Editing a minibinder against a putative anti-sigma factor

Our target was a putative anti-sigma regulatory factor, a serine/threonine protein kinase from Desulfovibrionaceae.

Target sequence: MARVVRRTFTLRNSLQELDTLREHLEAFASECGLTPRSLFELNLILDELLTNVITYGFPGGGDHVILMDLGLDDDTMHVVMADDGEPFDPRQAPEPEMDGPLESRSIGGLGIHLVKSLVQEIDYQRAGGRNVLKLTKRMQRT

The site combined a helical face, where F40, L44, L114 and L118 lay among charged residues such as R37 and D47, with a loop running through R105, I107 and G108. We began with a helical binder of 69 residues.

Starting binder: NMTIKEAYEILNENKEKLYEFFPDGREAIDIVIEALKKGKSLEEIKKLAGKDAELALVILRYAERQFAR

Here is the predicted structure of the unmutated complex.
Amino acid sequence: MARVVRRTFTLRNSLQELDTLREHLEAFASECGLTPRSLFELNLILDELLTNVITYGFPGGGDHVILMDLGLDDDTMHVVMADDGEPFDPRQAPEPEMDGPLESRSIGGLGIHLVKSLVQEIDYQRAGGRNVLKLTKRMQRT
Amino acid sequence: NMTIKEAYEILNENKEKLYEFFPDGREAIDIVIEALKKGKSLEEIKKLAGKDAELALVILRYAERQFAR
């Protein structure tokens, strides 16, 4: 009985856009009735992937746009993230150091291994001069 | 940035809120809090959590984002 809910938006290639991403995700979650836990996990996943795209996907710099397409079909979230940067699979980003000195660091980022464990599928392709990352995640609704 | 001591204090002080947000994660929360109290590394925490290693990391990130100053 649930309708497919979809939201498409763009982000600049700047880490400041992590705040913009959060705002879009919060609005989408409110529209869909997602649990706070599902929203938090989705935001955590997309923060890591977007950070990797921004950090590694535009080595020449310049102003670029990253397309985000969110779709909730039944309880499965489908995400498409696409950019016009150099060929780069965000699943291949360097992993954060897990055993570094604790007294000198924050609790750090997730790394792609944790992202892969939180999603059902995650795939990358280079098509039509764009990087296209697709993932699926099961969500819980209130 | 959270140090080990700050992480322990934040998680221990907000333990009931963590239990509420992660009702399936009580054991993992307790493991993380005890390990931080003892100054264990993130890798040691993952080993102690076992099958809950990924949940332990999610709990740490949640606590950082919600309660860290």
């Amino acid at each position: 009985m649930a309708r497919v809910v979809r939201r498409t938006f763009t982000l600049r290639n700047s880490l400041q856009e992590l705040d913009t991403l959060r705002e879009h995700l919060e609005a989408f979650a409110s529209e869909c009735g997602l649990t706070p836990r599902s929203l938090f996990e989705l935001n955590l996943i997309l923060d890591e992937l977007l950070t990797n795209v921004i950090t590694y996907g535009f080595p020449g710099g310049g102003d670029h746009v990253i397309l985000m397409d969110l779709g909730l079909d039944d309880d499965t979230m489908h995400v498409v993230m696409a950019d016009d940067g150099e060929p780069f699979d965000p699943r291949q980003a360097p992993e954060p150091e897990m055993d570094g000195p604790l007294e000198s660091r924050s609790i750090g980022g997730l790394g792609i291994h944790l992202v892969k464990s939180l999603v059902q599928e995650i795939d990358y392709q280079r098509a039509g001069g764009r990087n296209v990352l697709k993932l699926t995640k099961r969500m819980q609704r209130t | 940035n959270m140090t080990i001591k700050e992480a322990y204090e934040i998680l221990n002080e907000n333990k009931e809120k963590l239990y509420e947000f992660f009702p399936d994660g009580r054991e993992a929360i307790d493991i993380v809090i005890e390990a931080l109290k003892k100054g264990k590394s993130l890798e040691e925490i993952k080993k102690l959590a076992g099958k809950d290693a990924e949940l332990a990391l999610v709990i740490l990130r949640y606590a950082e984002r919600q309660f860290a100053r």

Every structure and binding effect here was a prediction, not a measurement, and could be mistaken. A script chose the edits, always in the binder, and each step was compared with the running best.

Step 1. V58L lengthened a side chain in helix 4 that rested against target F40 and L118. It was computed to be favorable and became the running best. Leucine kept both partners and reached target E41, while binder F21 gained target F40. The extra carbon probably filled this largely hydrophobic patch more fully.

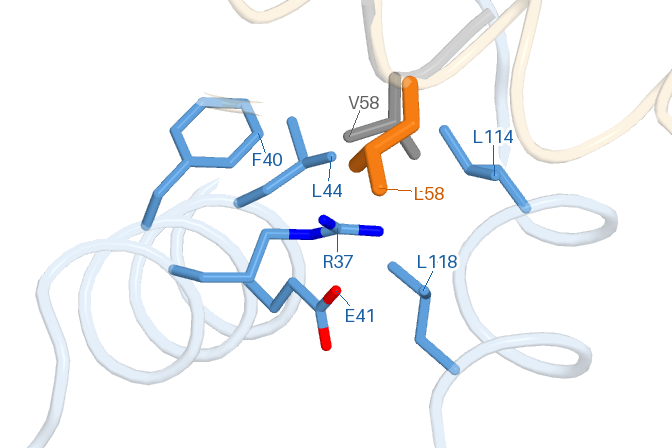
V58L near target F40, E41 and L118, with the old side chain gray, the new one orange and target residues blue. Only one of the repeated predictions is pictured each time, with dashes for its possible hydrogen bonds; the description keeps to bonds found in a majority of the models.

Step 2. F21Y added a hydroxyl to a helix 1 ring lying against target P36, R37 and F40. This was predicted to destabilize the complex greatly, and was dropped. No reliable binding arrangement emerged, leaving no contacts to show why tyrosine fared poorly in this background.

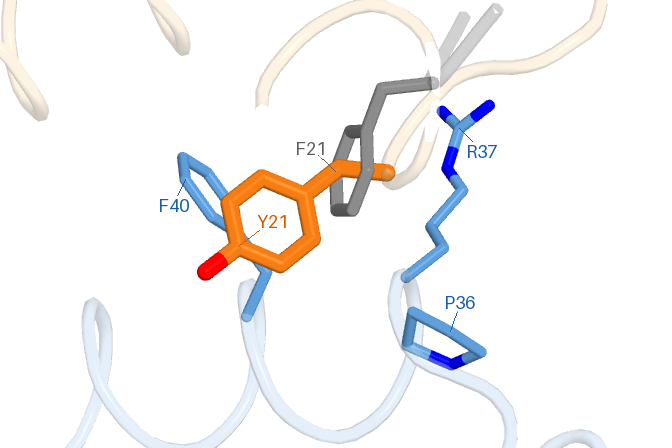
F21Y with target P36, R37 and F40.

Step 3. Next door, E20G removed a side chain with no lasting target contact. The edit was computed to be strongly unfavorable. Glycine grazed target P36, and binder I4 gained target I107. Neither explained the loss, though flexible glycine may have loosened helix 1.

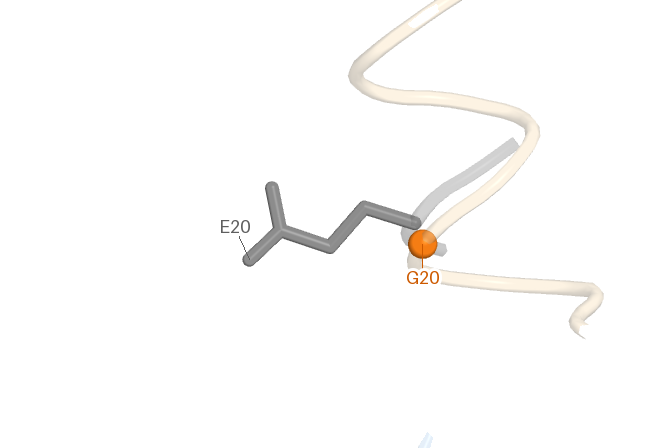
E20G, with no target residue close enough to draw.

Step 4. In M2G+R65M, loop residue M2 had packed against target I107 and made backbone hydrogen bonds to it and S106. R65, in helix 4, had touched target F40, L44 and D47, forming a salt bridge with the last. The pair was predicted to destabilize the complex. Glycine held no steady contact and methionine kept only F40, so either loss could have been responsible.

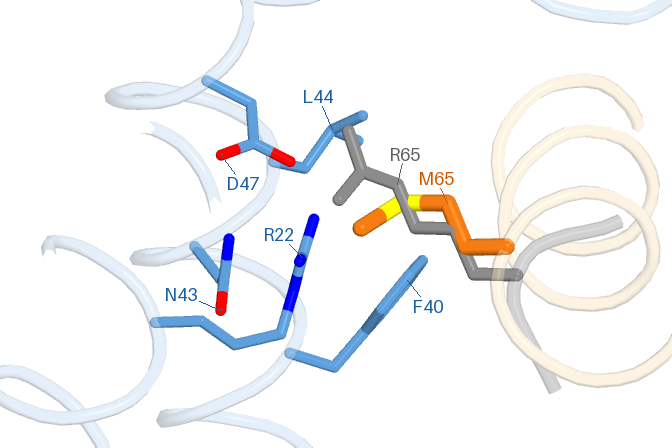
R65M with target F40, L44 and D47.

Step 5. N1F+E64A replaced two residues at the fringe: terminal N1 brushed target S106 and G108, and E64, in helix 4, brushed G108. The combination was computed to be highly unfavorable. The binder had no dependable placement, and such faint original contacts did not explain why.

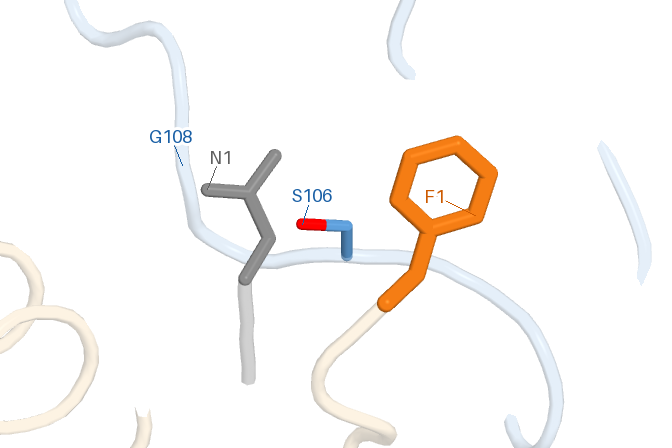
N1F with target S106 and G108.

Step 6. I4L+E54R came next. I4, in helix 1, lay against target L102 and shared a backbone hydrogen bond with R105; E54, in helix 4, leaned on target S117. Together the edits were predicted to destabilize the complex severely. With no trustworthy pose, the altered branching and the reversed charge both remained suspects.

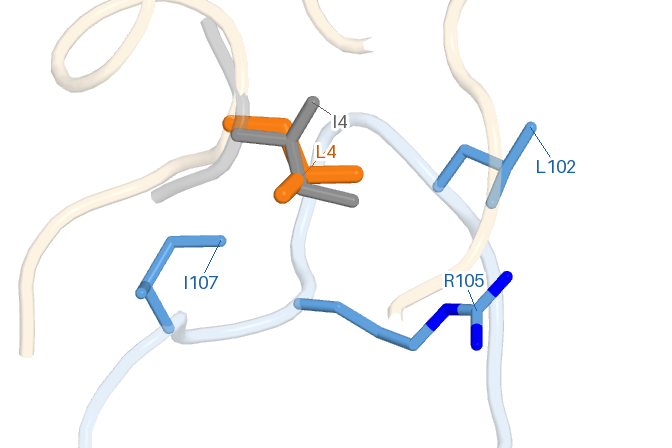
I4L with target L102, R105 and I107.

Step 7. N1L revisited the terminal residue that skimmed target S106 and G108. It was computed to be about neutral, and the running best stayed. Leucine just touched S106, suggesting that this position contributed little.

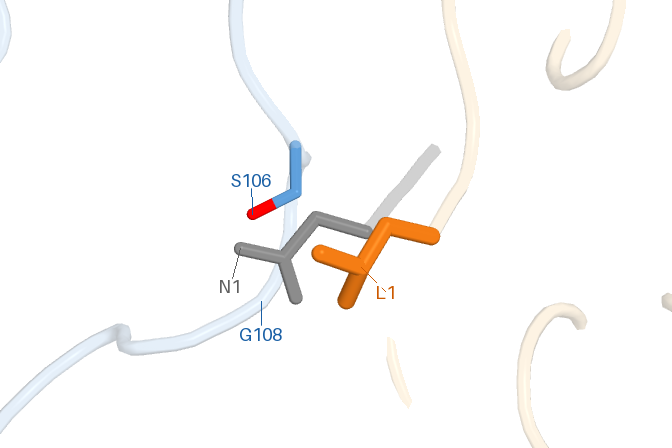
N1L with target S106 and G108.

Step 8. L57W+R61T changed neighbors on helix 4, where L57 met target L110 and L114, and R61 met target L44 and L110. The result was computed to be unfavorable. Tryptophan traded L114 for M98, and threonine traded L110 for G108. Binder E43 also came near target D99, so charge repulsion may have added to the cost of disturbed packing.

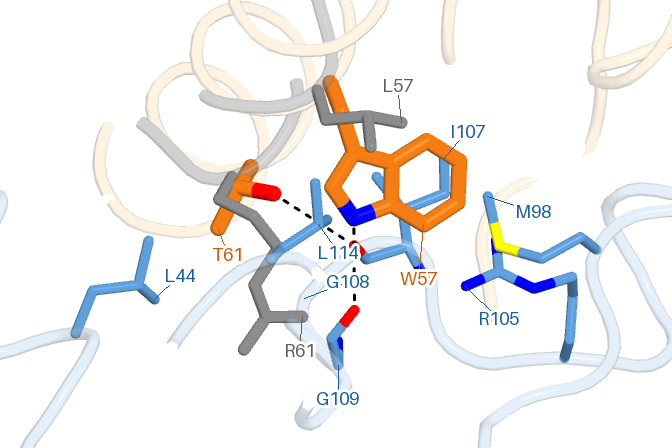
L57W+R61T with target L44, M98, G108 and L114.

Step 9. K40H+L58F altered a loop lysine that grazed target L102 and the leucine seated against target F40, E41 and L118. A large destabilization of the complex was predicted, and no convincing pose remained. Perhaps a rigid ring was too bulky where leucine had fitted, but the histidine could not be ruled out.

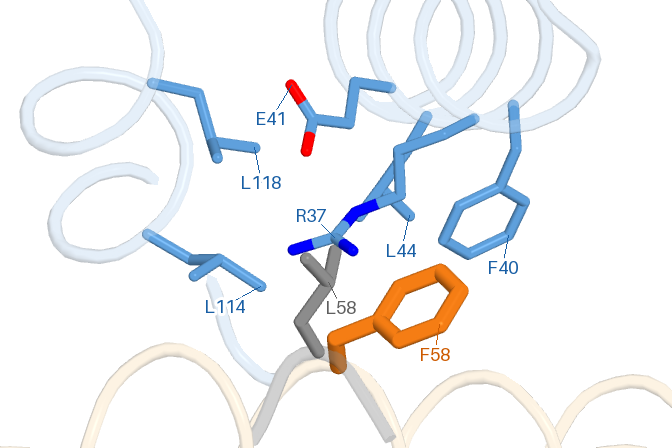
L58F with target F40, E41 and L118.

Step 10. L60V+R61F returned to helix 4, with L60 resting on target I107 and R61 on target L44 and L110. This was predicted to destabilize the complex. The binder shifted: phenylalanine added target L114, but valine scarcely reached I107, and binder L57 and R65 lost packing against target L110 and F40, respectively. Those losses may have outweighed the gains.

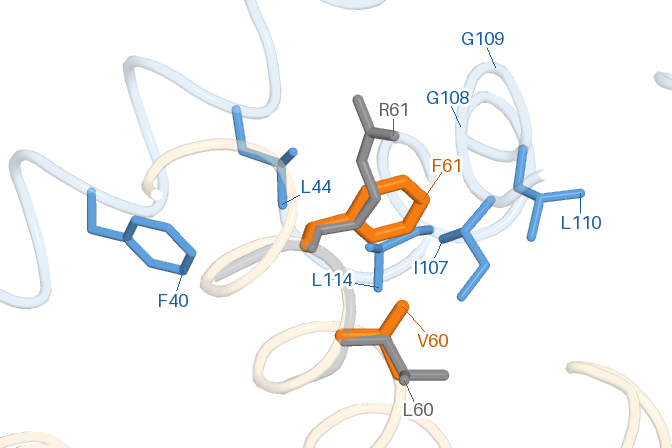
L60V+R61F with target L44, I107, L110 and L114.

Step 11. M2F placed a ring where methionine lay against target I107 and hydrogen-bonded through its backbone to S106 and I107. It was computed to be very unfavorable. No reliable pose was found; possibly the stiffer side chain prevented the two loops from pairing.

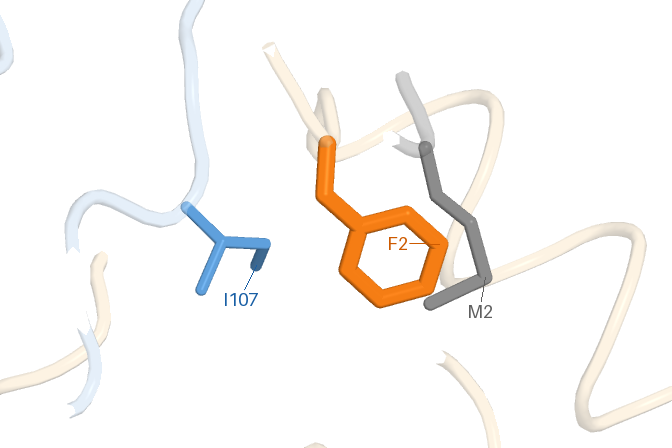
M2F with target I107.

Step 12. G39A added a methyl group to a loop residue just touching target L102. The change was predicted to destabilize the complex sharply. Alanine kept that slight contact, but the binder moved, gaining packing near its N-terminus while F21 lost target P36, R37 and F40. The turn may have needed backbone angles that favor glycine.

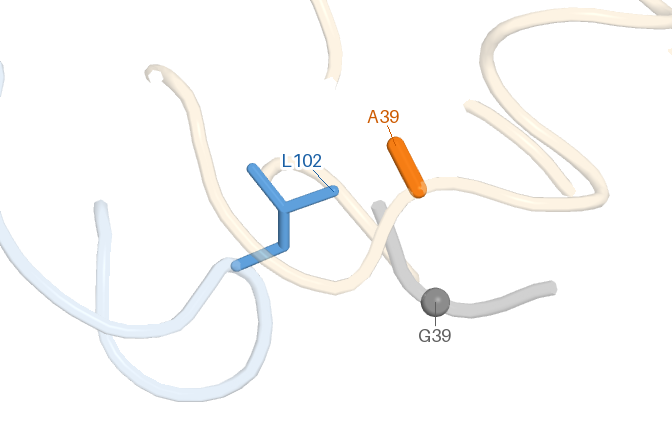
G39A with target L102.

Step 13. F22Y put a hydroxyl on the loop phenylalanine lying along target R37. This was computed to be strongly unfavorable. The binder's placement became uncertain, so the cause was unclear, though burying a polar group could have been costly.

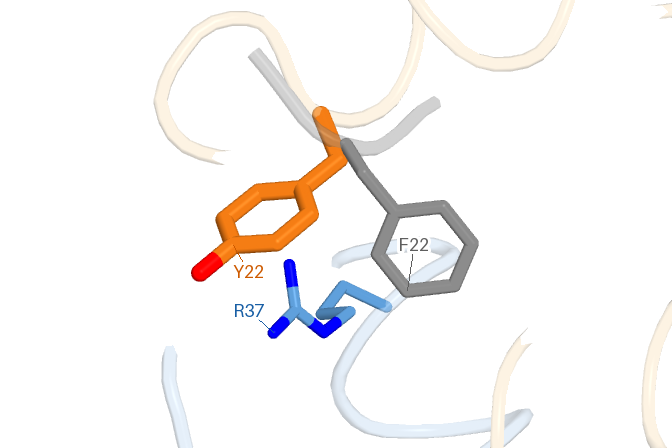
F22Y with target R37.

Step 14. F21Y+R61A changed the ring against target P36, R37 and F40, and the arginine against target L44 and L110. The pair was predicted to stabilize the complex and became the running best, retaining V58L. In a shifted pose, tyrosine packed against P36 and F40 and made a backbone hydrogen bond with R37, while alanine kept L44. Binder L18 gained target F40 as L58 and R65 lost it, and binder N1 and I4 gained target I107. Since F21Y alone had fared badly, the smaller residue at 61 probably allowed a seating that accommodated tyrosine. R61A was never tested alone.

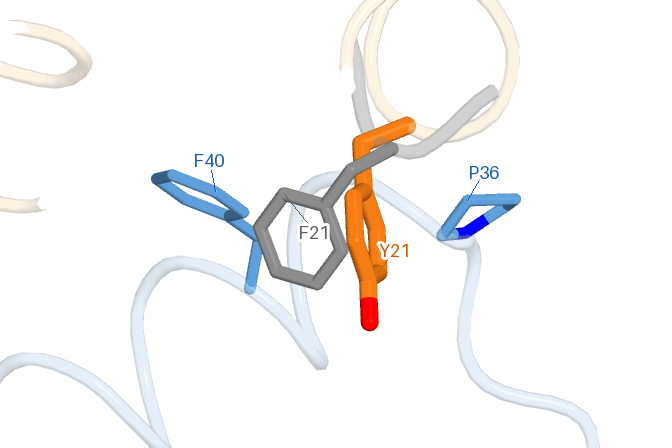
F21Y with target P36 and F40.

Step 15. L60Q made a polar residue of the leucine that now only brushed target I107 and L110. It was computed to be unfavorable. Glutamine packed against I107, but binder E44 lost its salt bridge to target R105, and binder E64 its hydrogen bond to the target L110 backbone. Leucine may have helped keep those neighbors aligned.

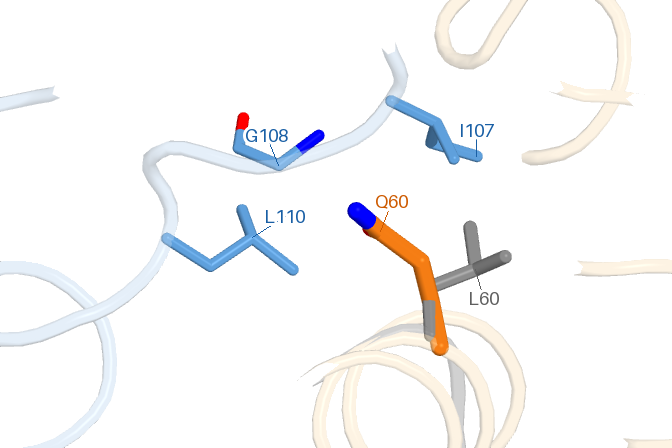
L60Q with target I107, G108 and L110.

Step 16. I59L+F67H edited two helix 4 residues lacking steady target contacts. The complex was predicted to be about as stable as before, and the pair was not kept. Neither replacement engaged the target, which likely accounted for the tolerance.

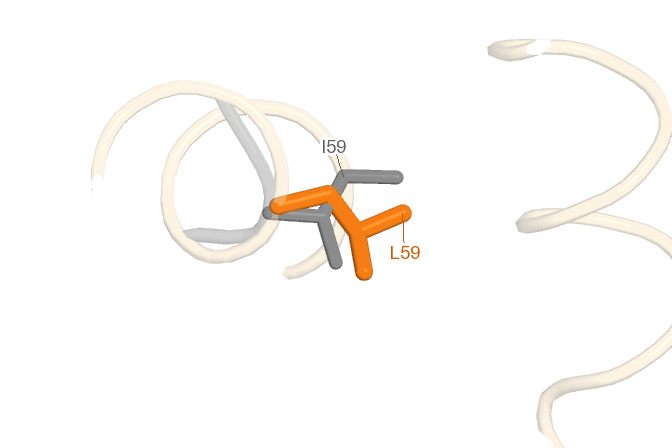
I59L, with no target residue close enough to draw.

Step 17. E54Q removed the charge from a residue lightly touching target R37 and L118. The computed effect was essentially neutral, leaving the running best in place. Glutamine hydrogen-bonded to R37, but binder N1 lost target I107 and binder E64 lost a hydrogen bond to the target G111 backbone, perhaps cancelling the gain.

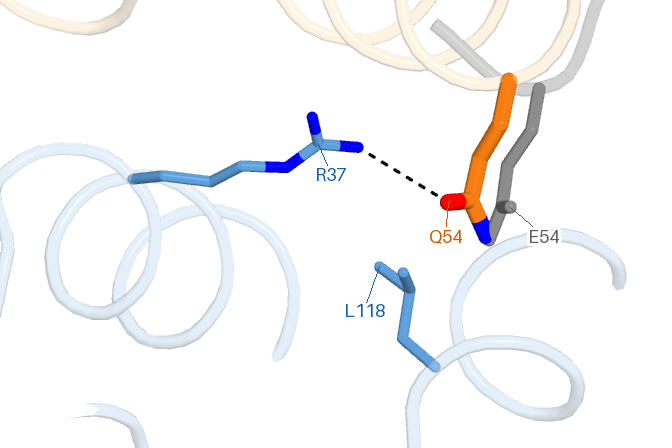
E54Q with target R37 and L118.

Step 18. L60E introduced a charge where leucine skimmed target I107 and L110. This was predicted to destabilize the complex greatly. Glutamate still grazed both, but binder E44 lost its salt bridge to target R105, and binder E64 a hydrogen bond to the target G109 backbone. These nonpolar surroundings apparently suited a charge even less than a neutral amide.

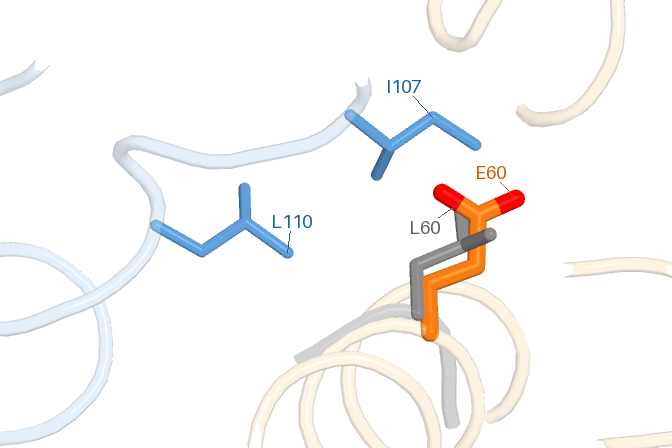
L60E with target I107 and L110.

The best design overall came from step 14 and carried V58L+F21Y+R61A. It was computed to be far more favorable than the start, with a confidently modelled interface.

Final binder: NMTIKEAYEILNENKEKLYEYFPDGREAIDIVIEALKKGKSLEEIKKLAGKDAELALLILAYAERQFAR

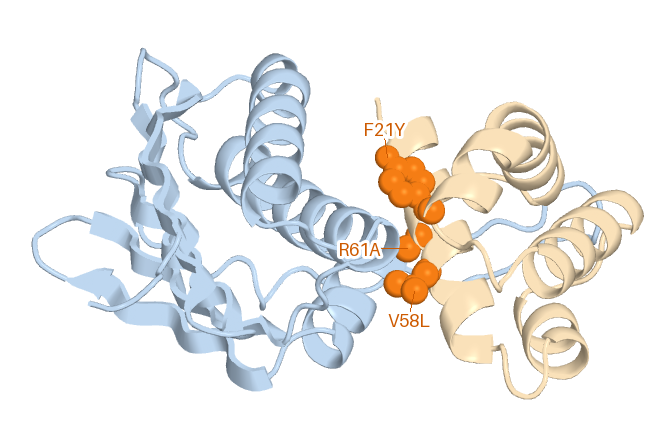
The final complex, with the target pale blue, the binder pale orange and side chains differing from the start as orange spheres.

For this target, the predictions favored hydrophobic cover of the helical face: binder L18, Y21, F22 and Y62 around target F40, and leucine at 58 against target E41, L114 and L118. Tyrosine at 21 was favored only alongside a small alanine at 61, facing target L44. Along the target loop, they favored flexible M2 and branched I4, which packed against I107 and paired backbones with I107 and R105, with nonpolar L60 nearby.

Charged side chains completed the modelled interface. Binder E44 met target R105, binder E64 accepted hydrogen bonds from the target backbone at G109 to G111, and binder R65 and R69 paired with acidic target residues, including D47. The predictions argued against phenylalanine at binder position 2, tyrosine at 22, glycine at 20, alanine at 39, and polar or especially acidic residues at 60.